# A minibinder for a Zn-ribbon domain-containing OB-fold protein

The binder covered a largely hydrophobic stretch of β-strands, with neighbouring loops and short helices, on a bacterial Zn-ribbon domain-containing OB-fold protein. Every structure and verdict on binding here came from computation rather than measurement.

Target sequence: MSLIERYQKTTDIGYWEGQIPMSYIYTAGRAGEKFFRELINGKIFGSKCDACKTIYVPAKIFCEKCFARLEDKYLDVGTKGKVYTFTQCYETYEGIRKEKPSVVAVIKIDGTQGFLVHWLGEIDFEKVSIGMPVEAVFKPKKDREGSILDIKYFKPVK

Starting binder, 93 residues: GKVKVEFDEDIPDKYKKMFKELAKAMDESMDDDDKEIIIRIHKDGDDKDDKKFKRQLIQVILELAALQKEFGLDDDLYLMINNMLNNILNSES

Backbone model:
């Protein structure tokens, strides 16, 4: 049961929607559903504003600059990006120190103004660097659920 | 709740509100009272540009994203976290 289904079928404030300021409120509706559904197809989708040419990732229903509606402006933005910043996570939630860290990165999606946060994989954690080109690695299609976890991680491009 | 946010008084109201709403959403998503998350946001009062402060906010977001994925939290929470990240990164444009 994803929250996306819940937002699509309710007008009530059952989750965070009613408490989030209207000026920057993210609405998970059709744009969020489109983004997650396309992960099943191994694709990352964004929204393009034709007026200012900004490409948002994940897809959005409004251009933040022009206030244009983007509901029919979804596009495949490819799966490649560059590490914008990253952190090494040596501790589990419980505070147990790991011998090798997980690496979580902010990834600038190539050709867009959008960023995704996700794990890196197939890496030497000591050699991760800002600007490093990466690409998404997806689960096998049979295992995809339309979730951000359909992307296993981003890996270095070589 | 199981998710608490602590701020200095110098934190701009928009970030206070942003992280309070995130904490509320995280708390509602969490089904395990063995888990507690404390988000601490501090701004140096003499910071002449916001670069250090924005790096702290991005670091908090990265750590929360790591926790969210570790727990398998819902995708709407991911979109909220990711939207907050994009807002912080693009606030000067």
């Amino acid at each position: 049961m994803s929250l996306i289904e819940r937002y699509q079928k309710t007008t009530d404030i059952g989750y965070w929607e009613g408490q989030i300021p209207m000026s920057y409120i993210y609405t998970a509706g059709r744009a969020g559903e489109k983004f997650f559904r396309e992960l099943i197809n191994g694709k990352i989708f964004g929204s393009k504003c034709d007026a200012c040419k900004t490409i948002y990732v994940p897809a959005k229903i409004f251009c933040e600059k022009c206030f244009a509606r983007l509901e029919d402006k979804y596009l495949d933005v490819g799966t490649k990006g560059k590490v914008y910043t990253f952190t090494q996570c040596y501790e589990t939630y419980e505070g147990i120190r790991k011998e090798k860290p997980s690496v979580v990165a902010v990834i600038k999606i190539d050709g867009t103004q959008g960023f995704l946060v996700h794990w890196l994989g197939e890496i030497d954690f000591e050699k991760v660097s800002i600007g490093m080109p990466v690409e998404a690695v997806f689960k096998p299609k049979k295992d995809r659920e339309g979730s951000i976890l359909d992307i296993k991680y981003f890996k270095p491009v070589k | 709740g199981k998710v608490k946010v602590e701020f200095d008084e110098d934190i701009p109201d928009k970030y206070k509100k942003m992280f309070k709403e995130l904490a509320k959403a995280m708390d509602e998503s969490m089904d395990d009272d063995d888990k507690e998350i404390i988000i601490r946001i501090h701004k140096d009062g003499d910071d002449k540009d916001d670069k250090k402060f924005k790096r702290q906010l991005i670091q908090v977001i990265l750590e929360l994203a790591a926790l969210q994925k570790e727990f398998g939290l819902d995708d709407d929470l991911y979109l909220m976290i990711n939207n907050m990240l994009n807002n912080i990164l693009n606030s000067e444009s």

At the start, the binder's helix 2 lay across target residues including V104, V106 and W119. Its helix 3 ran along target F115 to V117, hydrogen-bonding to their backbone, while a binder loop touched target Y93. Each step made one substitution in the best design so far and was compared with that design.

## Step 1: L to P at position 77

In a word, the prediction for L to P at position 77 was "worse". Neither residue made steady target contact, but proline tends to disrupt helices and may have distorted helix 3. The binder shifted, losing hydrogen bonds from its D75 to target S147 and from its N82 to the target's F115 backbone. The starting design was kept.

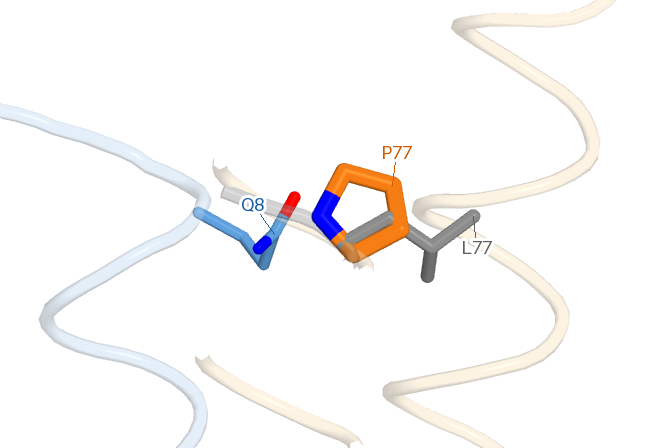
L to P at position 77 near target Q8, with the old side chain gray, the new one orange and target residues blue. These views use one predicted model apiece and draw its polar contacts as dashes; a bond that most other predictions lack is treated as absent in the text.

## Step 2: K to Y at position 35

Changing K to Y at position 35 left predicted affinity about the same. In this binder loop, lysine had rested against target Y93, and tyrosine touched both Y93 and E94. The extra contact apparently added little, and lysine stayed.

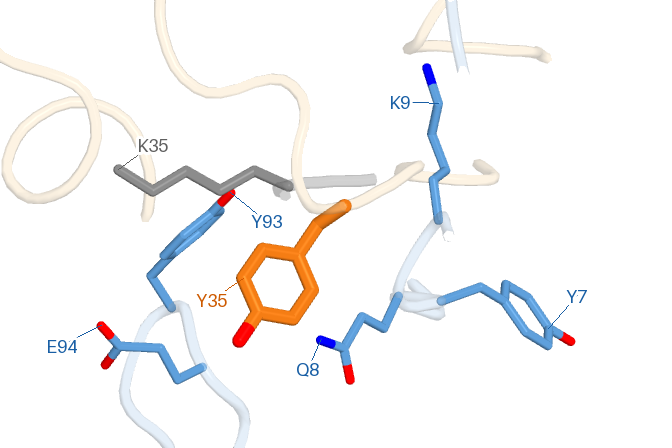
K to Y at position 35 near target Y93 and E94, with the old binder laid onto the new pose.

## Step 3: Y to W at position 78

Think of Y to W at position 78 as a predicted upgrade to binding. On helix 3, tyrosine had touched target V117 and I148 and hydrogen-bonded to the V117 backbone. Tryptophan kept these interactions and also reached target F35, F36, P58 and L116. Its larger ring system probably filled this hydrophobic pocket more completely while still supplying a hydrogen-bond donor.

Elsewhere, binder E70 gained a salt bridge to target K98, and binder N83 lost its hydrogen bond to target K60. This became the best design so far.

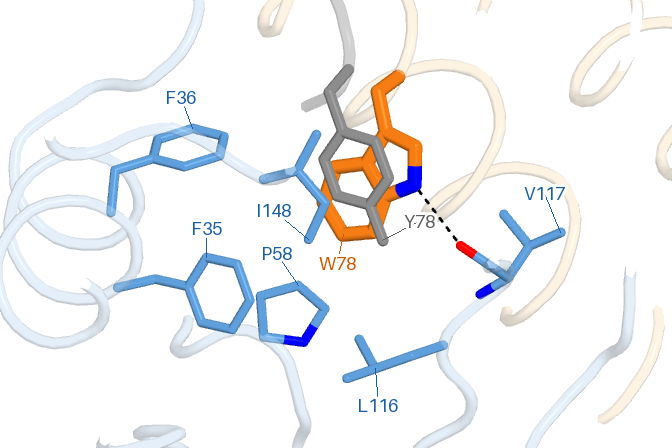
Y to W at position 78 among target F35, F36, P58, L116, V117 and I148.

## Step 4: L to I at position 89

With L to I at position 89, the binder was expected to bind about as tightly. Both side chains lay against target Y84 and F115 from helix 3. These aromatic residues seemed to accept either hydrophobic shape, and leucine remained.

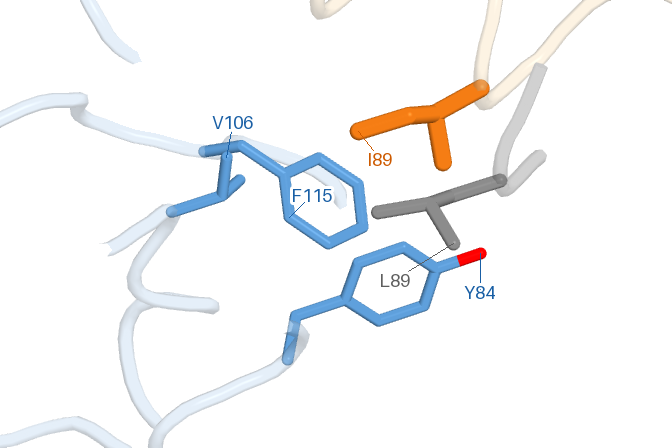
L to I at position 89 beside target Y84, V106 and F115.

## Step 5: E to N at position 36

The computed verdict on E to N at position 36 was "neutral". This loop glutamate had only grazed target E5, R6 and Y7, and asparagine made no lasting contact. There was probably little to lose, and the substitution was not kept.

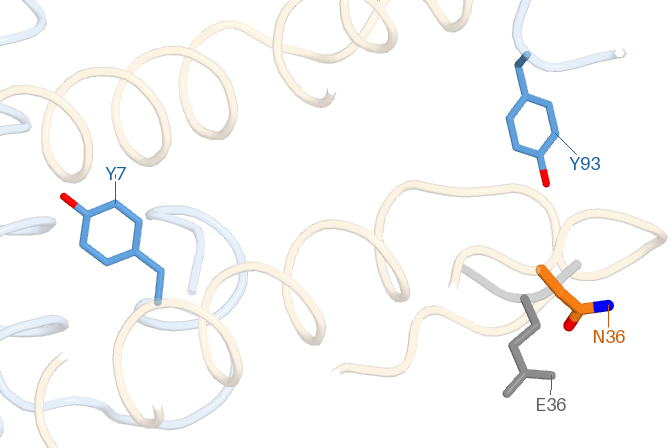
E to N at position 36 near target Y7 and Y93.

## Step 6: R to Y at position 40

Replacing R with Y at position 40 did not appreciably alter predicted affinity. The loop arginine had formed a salt bridge with target E5, whereas tyrosine found no steady partner. That charge pair therefore appeared dispensable, though arginine stayed.

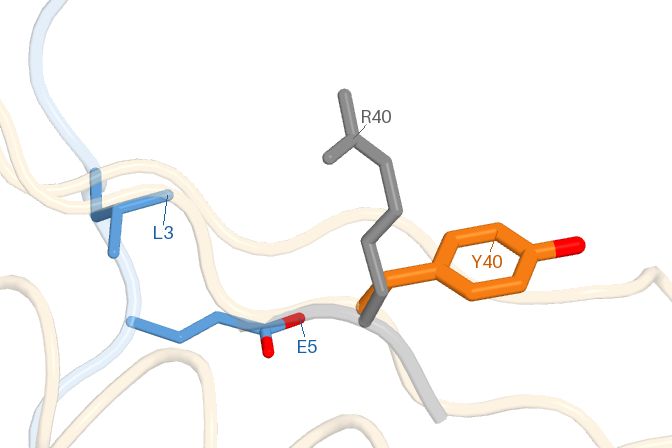
R to Y at position 40 near target L3 and E5.

## Step 7: E to K at position 63

E to K at position 63 amounted to a neutral substitution for predicted binding. On helix 2, glutamate had touched target I4, while lysine hydrogen-bonded to target T87. Binder K35 and L67 also lost touch with target Y93. Gains and losses may have balanced, and glutamate was retained.

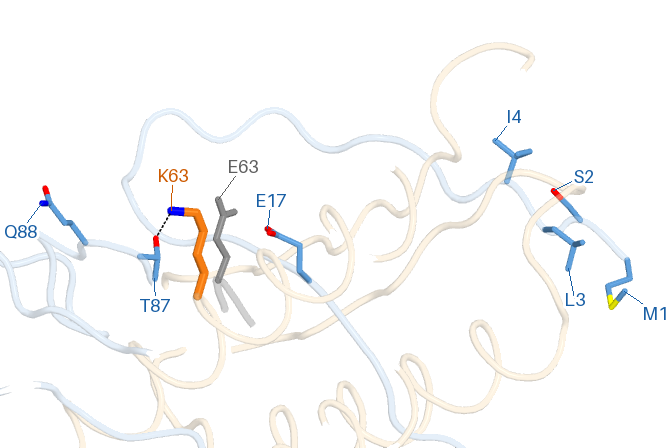
E to K at position 63 near target I4 and T87.

## Step 8: E to Y at position 70

With E to Y at position 70, binding was expected to be about as tight as before. This helix 2 glutamate had contacted target T92 and Y93 and paired with target K98. Tyrosine kept only Y93. Either aromatic packing compensated or the salt bridge mattered little. The substitution was set aside.

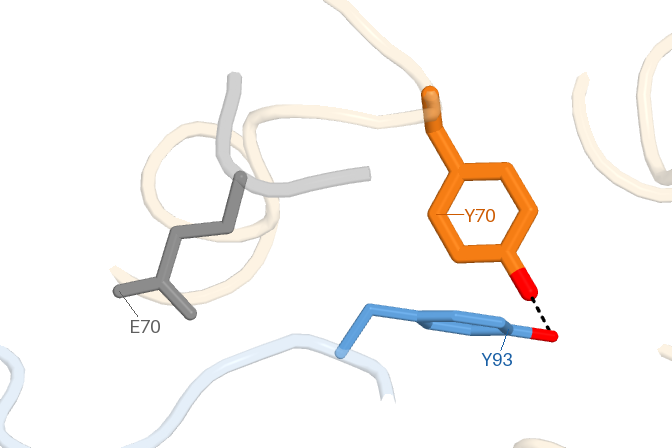
E to Y at position 70 beside target Y93, with the old binder laid onto the new pose.

## Step 9: K to M at position 69

Summed up in a word, K to M at position 69 was predicted to be "better". From helix 2, lysine had lain against target W119, and methionine added target V104 and H118. Flexible but uncharged, methionine could plausibly settle there without the cost of partly burying a charge.

The binder also shifted, and its Q59 gained hydrogen bonds to target T85 and the F86 backbone. The design with W78 and M69 became the best design so far.

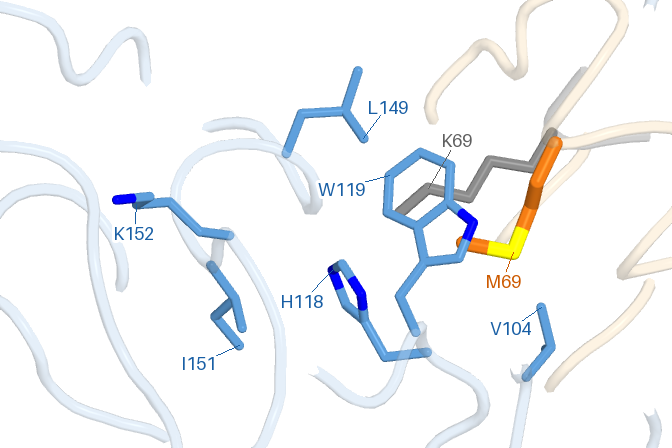
K to M at position 69 beside target V104, H118 and W119.

## Step 10: K to E at position 24

Within the binder, changing K to E at position 24 made little difference to predicted affinity. Lysine on helix 1 had no steady target contact, and glutamate only brushed target I20. The position seemed too peripheral for charge to matter, and lysine stayed.

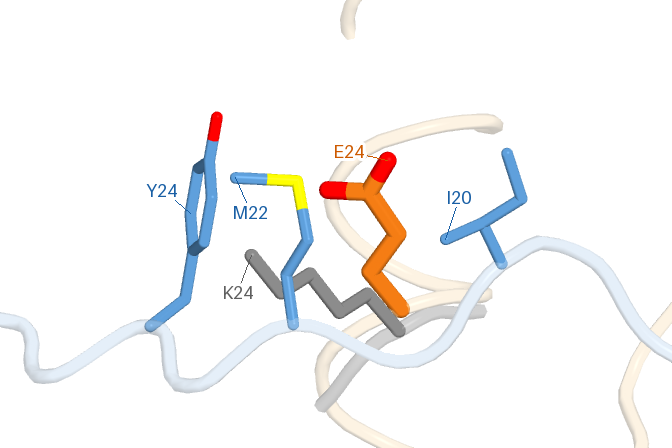
K to E at position 24 near target I20, M22 and Y24.

## Step 11: N to W at position 82

Think of N to W at position 82 as a large predicted downgrade to binding. On helix 3, asparagine had hydrogen-bonded to the backbone of both target F115 and V117, as its small amide was well suited to do. Tryptophan kept the V117 bond but lost the one to F115.

It also reached target F35, P58 and I148, which binder W78 already contacted. Crowding and the lost hydrogen bond probably outweighed the added hydrophobic contact, and asparagine was retained.

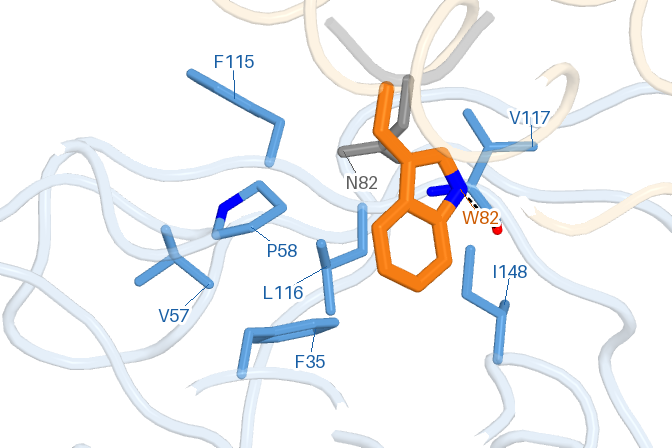
N to W at position 82 among target F35, P58, F115, L116, V117 and I148.

## Step 12: L to I at position 89

With L to I at position 89, now alongside M69, the binder was expected to hold about as tightly. Isoleucine again matched leucine's contacts with target Y84 and F115, suggesting that side-chain branching mattered little here. Leucine stayed.

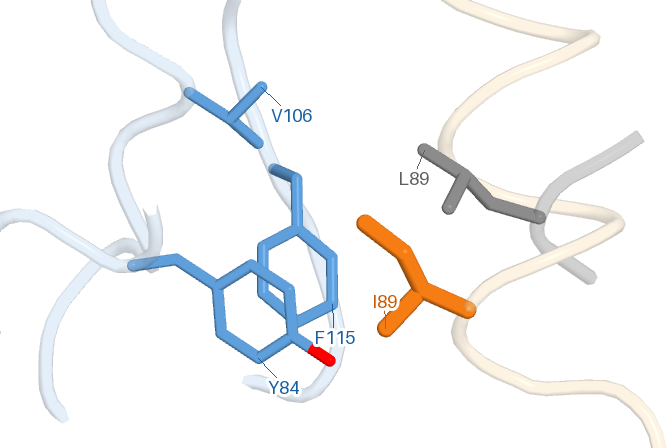
L to I at position 89 next to target Y84, V106 and F115.

## Step 13: A to Q at position 66

The one-word prediction for A to Q at position 66 was "neutral". Alanine on helix 2 had touched target V104. Glutamine added target C89 and W119, hydrogen-bonding to the latter, while binder Q59 traded its bonds to target T85 and F86 for one to T87. The changes may have cancelled, and alanine was kept.

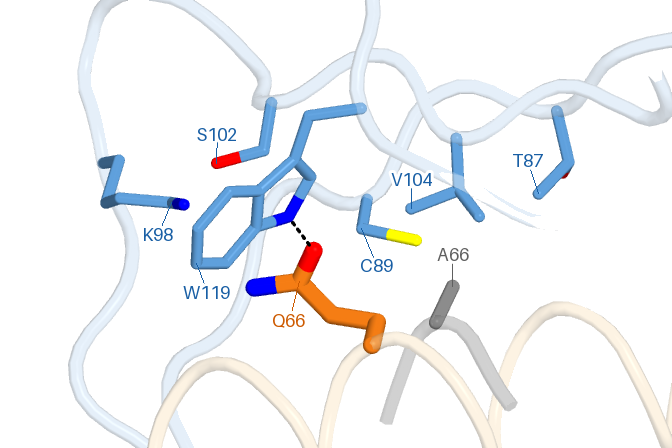
A to Q at position 66 among target C89, V104 and W119.

## Step 14: I to F at position 41

Changing I to F at position 41 lowered predicted affinity. Neither loop residue touched the target steadily, and binder Q59 switched partners as in the neutral step 13, so the contacts did not explain the decline. The larger ring may have disturbed the binder's own packing. Isoleucine remained.

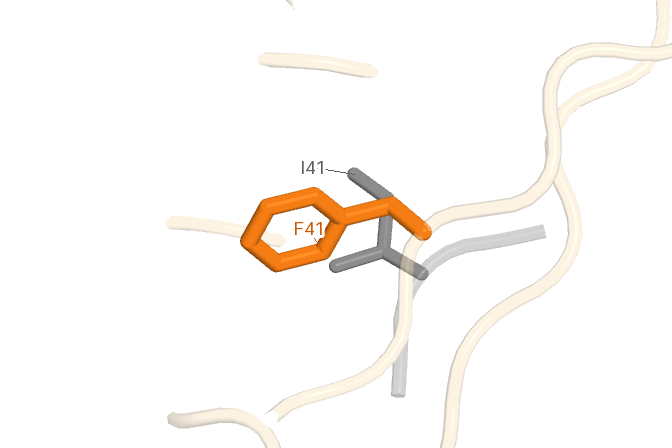
I to F at position 41, with the old binder laid onto the new pose and no target residue close enough to draw.

## Step 15: A to F at position 66

A to F at position 66 counted as a neutral substitution for predicted binding. Phenylalanine kept alanine's contact with target V104 and extended to C89, E91, T92 and S102. As with glutamine, the site appeared to have room for bulk without rewarding it, so alanine stayed.

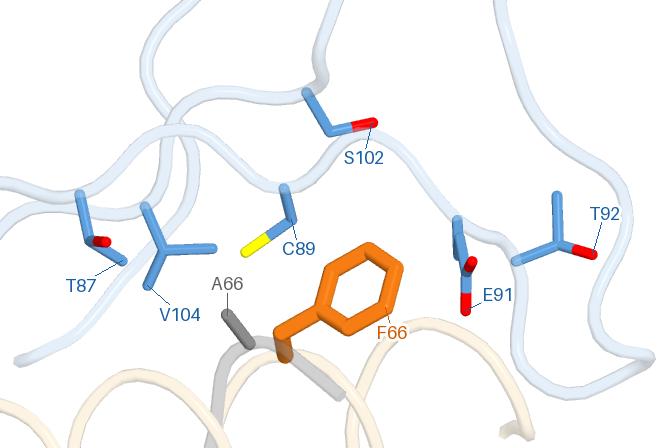
A to F at position 66 among target C89, E91, T92, S102 and V104.

## Step 16: I to W at position 39

With I to W at position 39, the binder was expected to bind less tightly. The loop isoleucine had no steady target contact, and tryptophan only skimmed target E5. These contacts offered no clear explanation, though the bulk may have strained the binder's fold. The substitution was dropped.

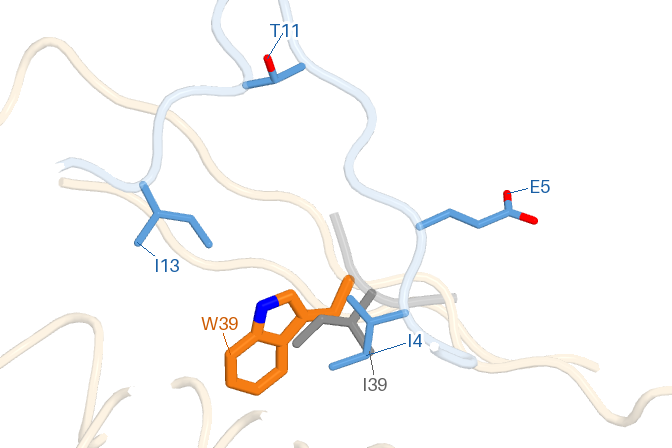
I to W at position 39 near target I4, E5, T11 and I13.

## The final design

The best design overall came from step 9 and carried Y to W at position 78 and K to M at position 69. Its predicted binding was far better than the start's, and its interface was modelled with confidence.

Final sequence: GKVKVEFDEDIPDKYKKMFKELAKAMDESMDDDDKEIIIRIHKDGDDKDDKKFKRQLIQVILELAALQMEFGLDDDLWLMINNMLNNILNSES

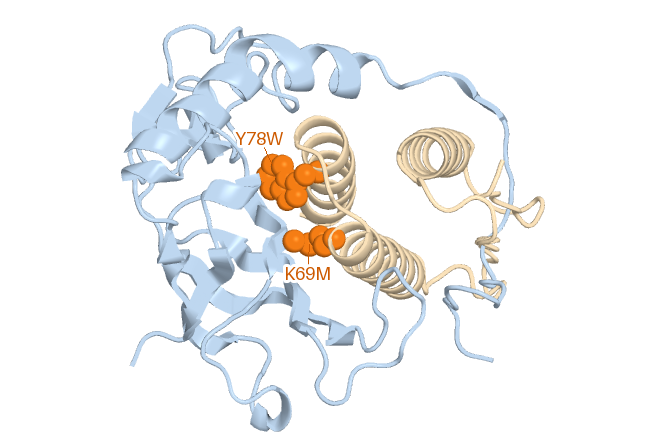
The final complex, with the target pale blue, the binder pale orange and the side chains changed from the start as orange spheres.

## What this target wants from a binder

The predictions favored tryptophan at binder position 78, in the pocket around target F35, F36, P58 and I148, and methionine at 69, against target V104, H118 and W119. At 82 they strongly preferred asparagine, which bonded to the target's F115 and V117 backbone, over tryptophan. Position 89 accepted leucine or isoleucine against target Y84 and F115.

Binder L62 and L85 supplied further hydrophobic packing, and binder Q59, D75, N86 and N90 supplied hydrogen bonds, although none of these was varied. Extra contacts at 35 and 66 brought no clear predicted gain, and the salt bridges at 40 and 70 seemed optional.

The predictions argued against proline at 77 in helix 3, a second tryptophan crowding in at 82, and large aromatics in place of the isoleucines at 39 and 41. Overall, they favored filling the target's hydrophobic sites while preserving the hydrogen bonds along its strand backbone.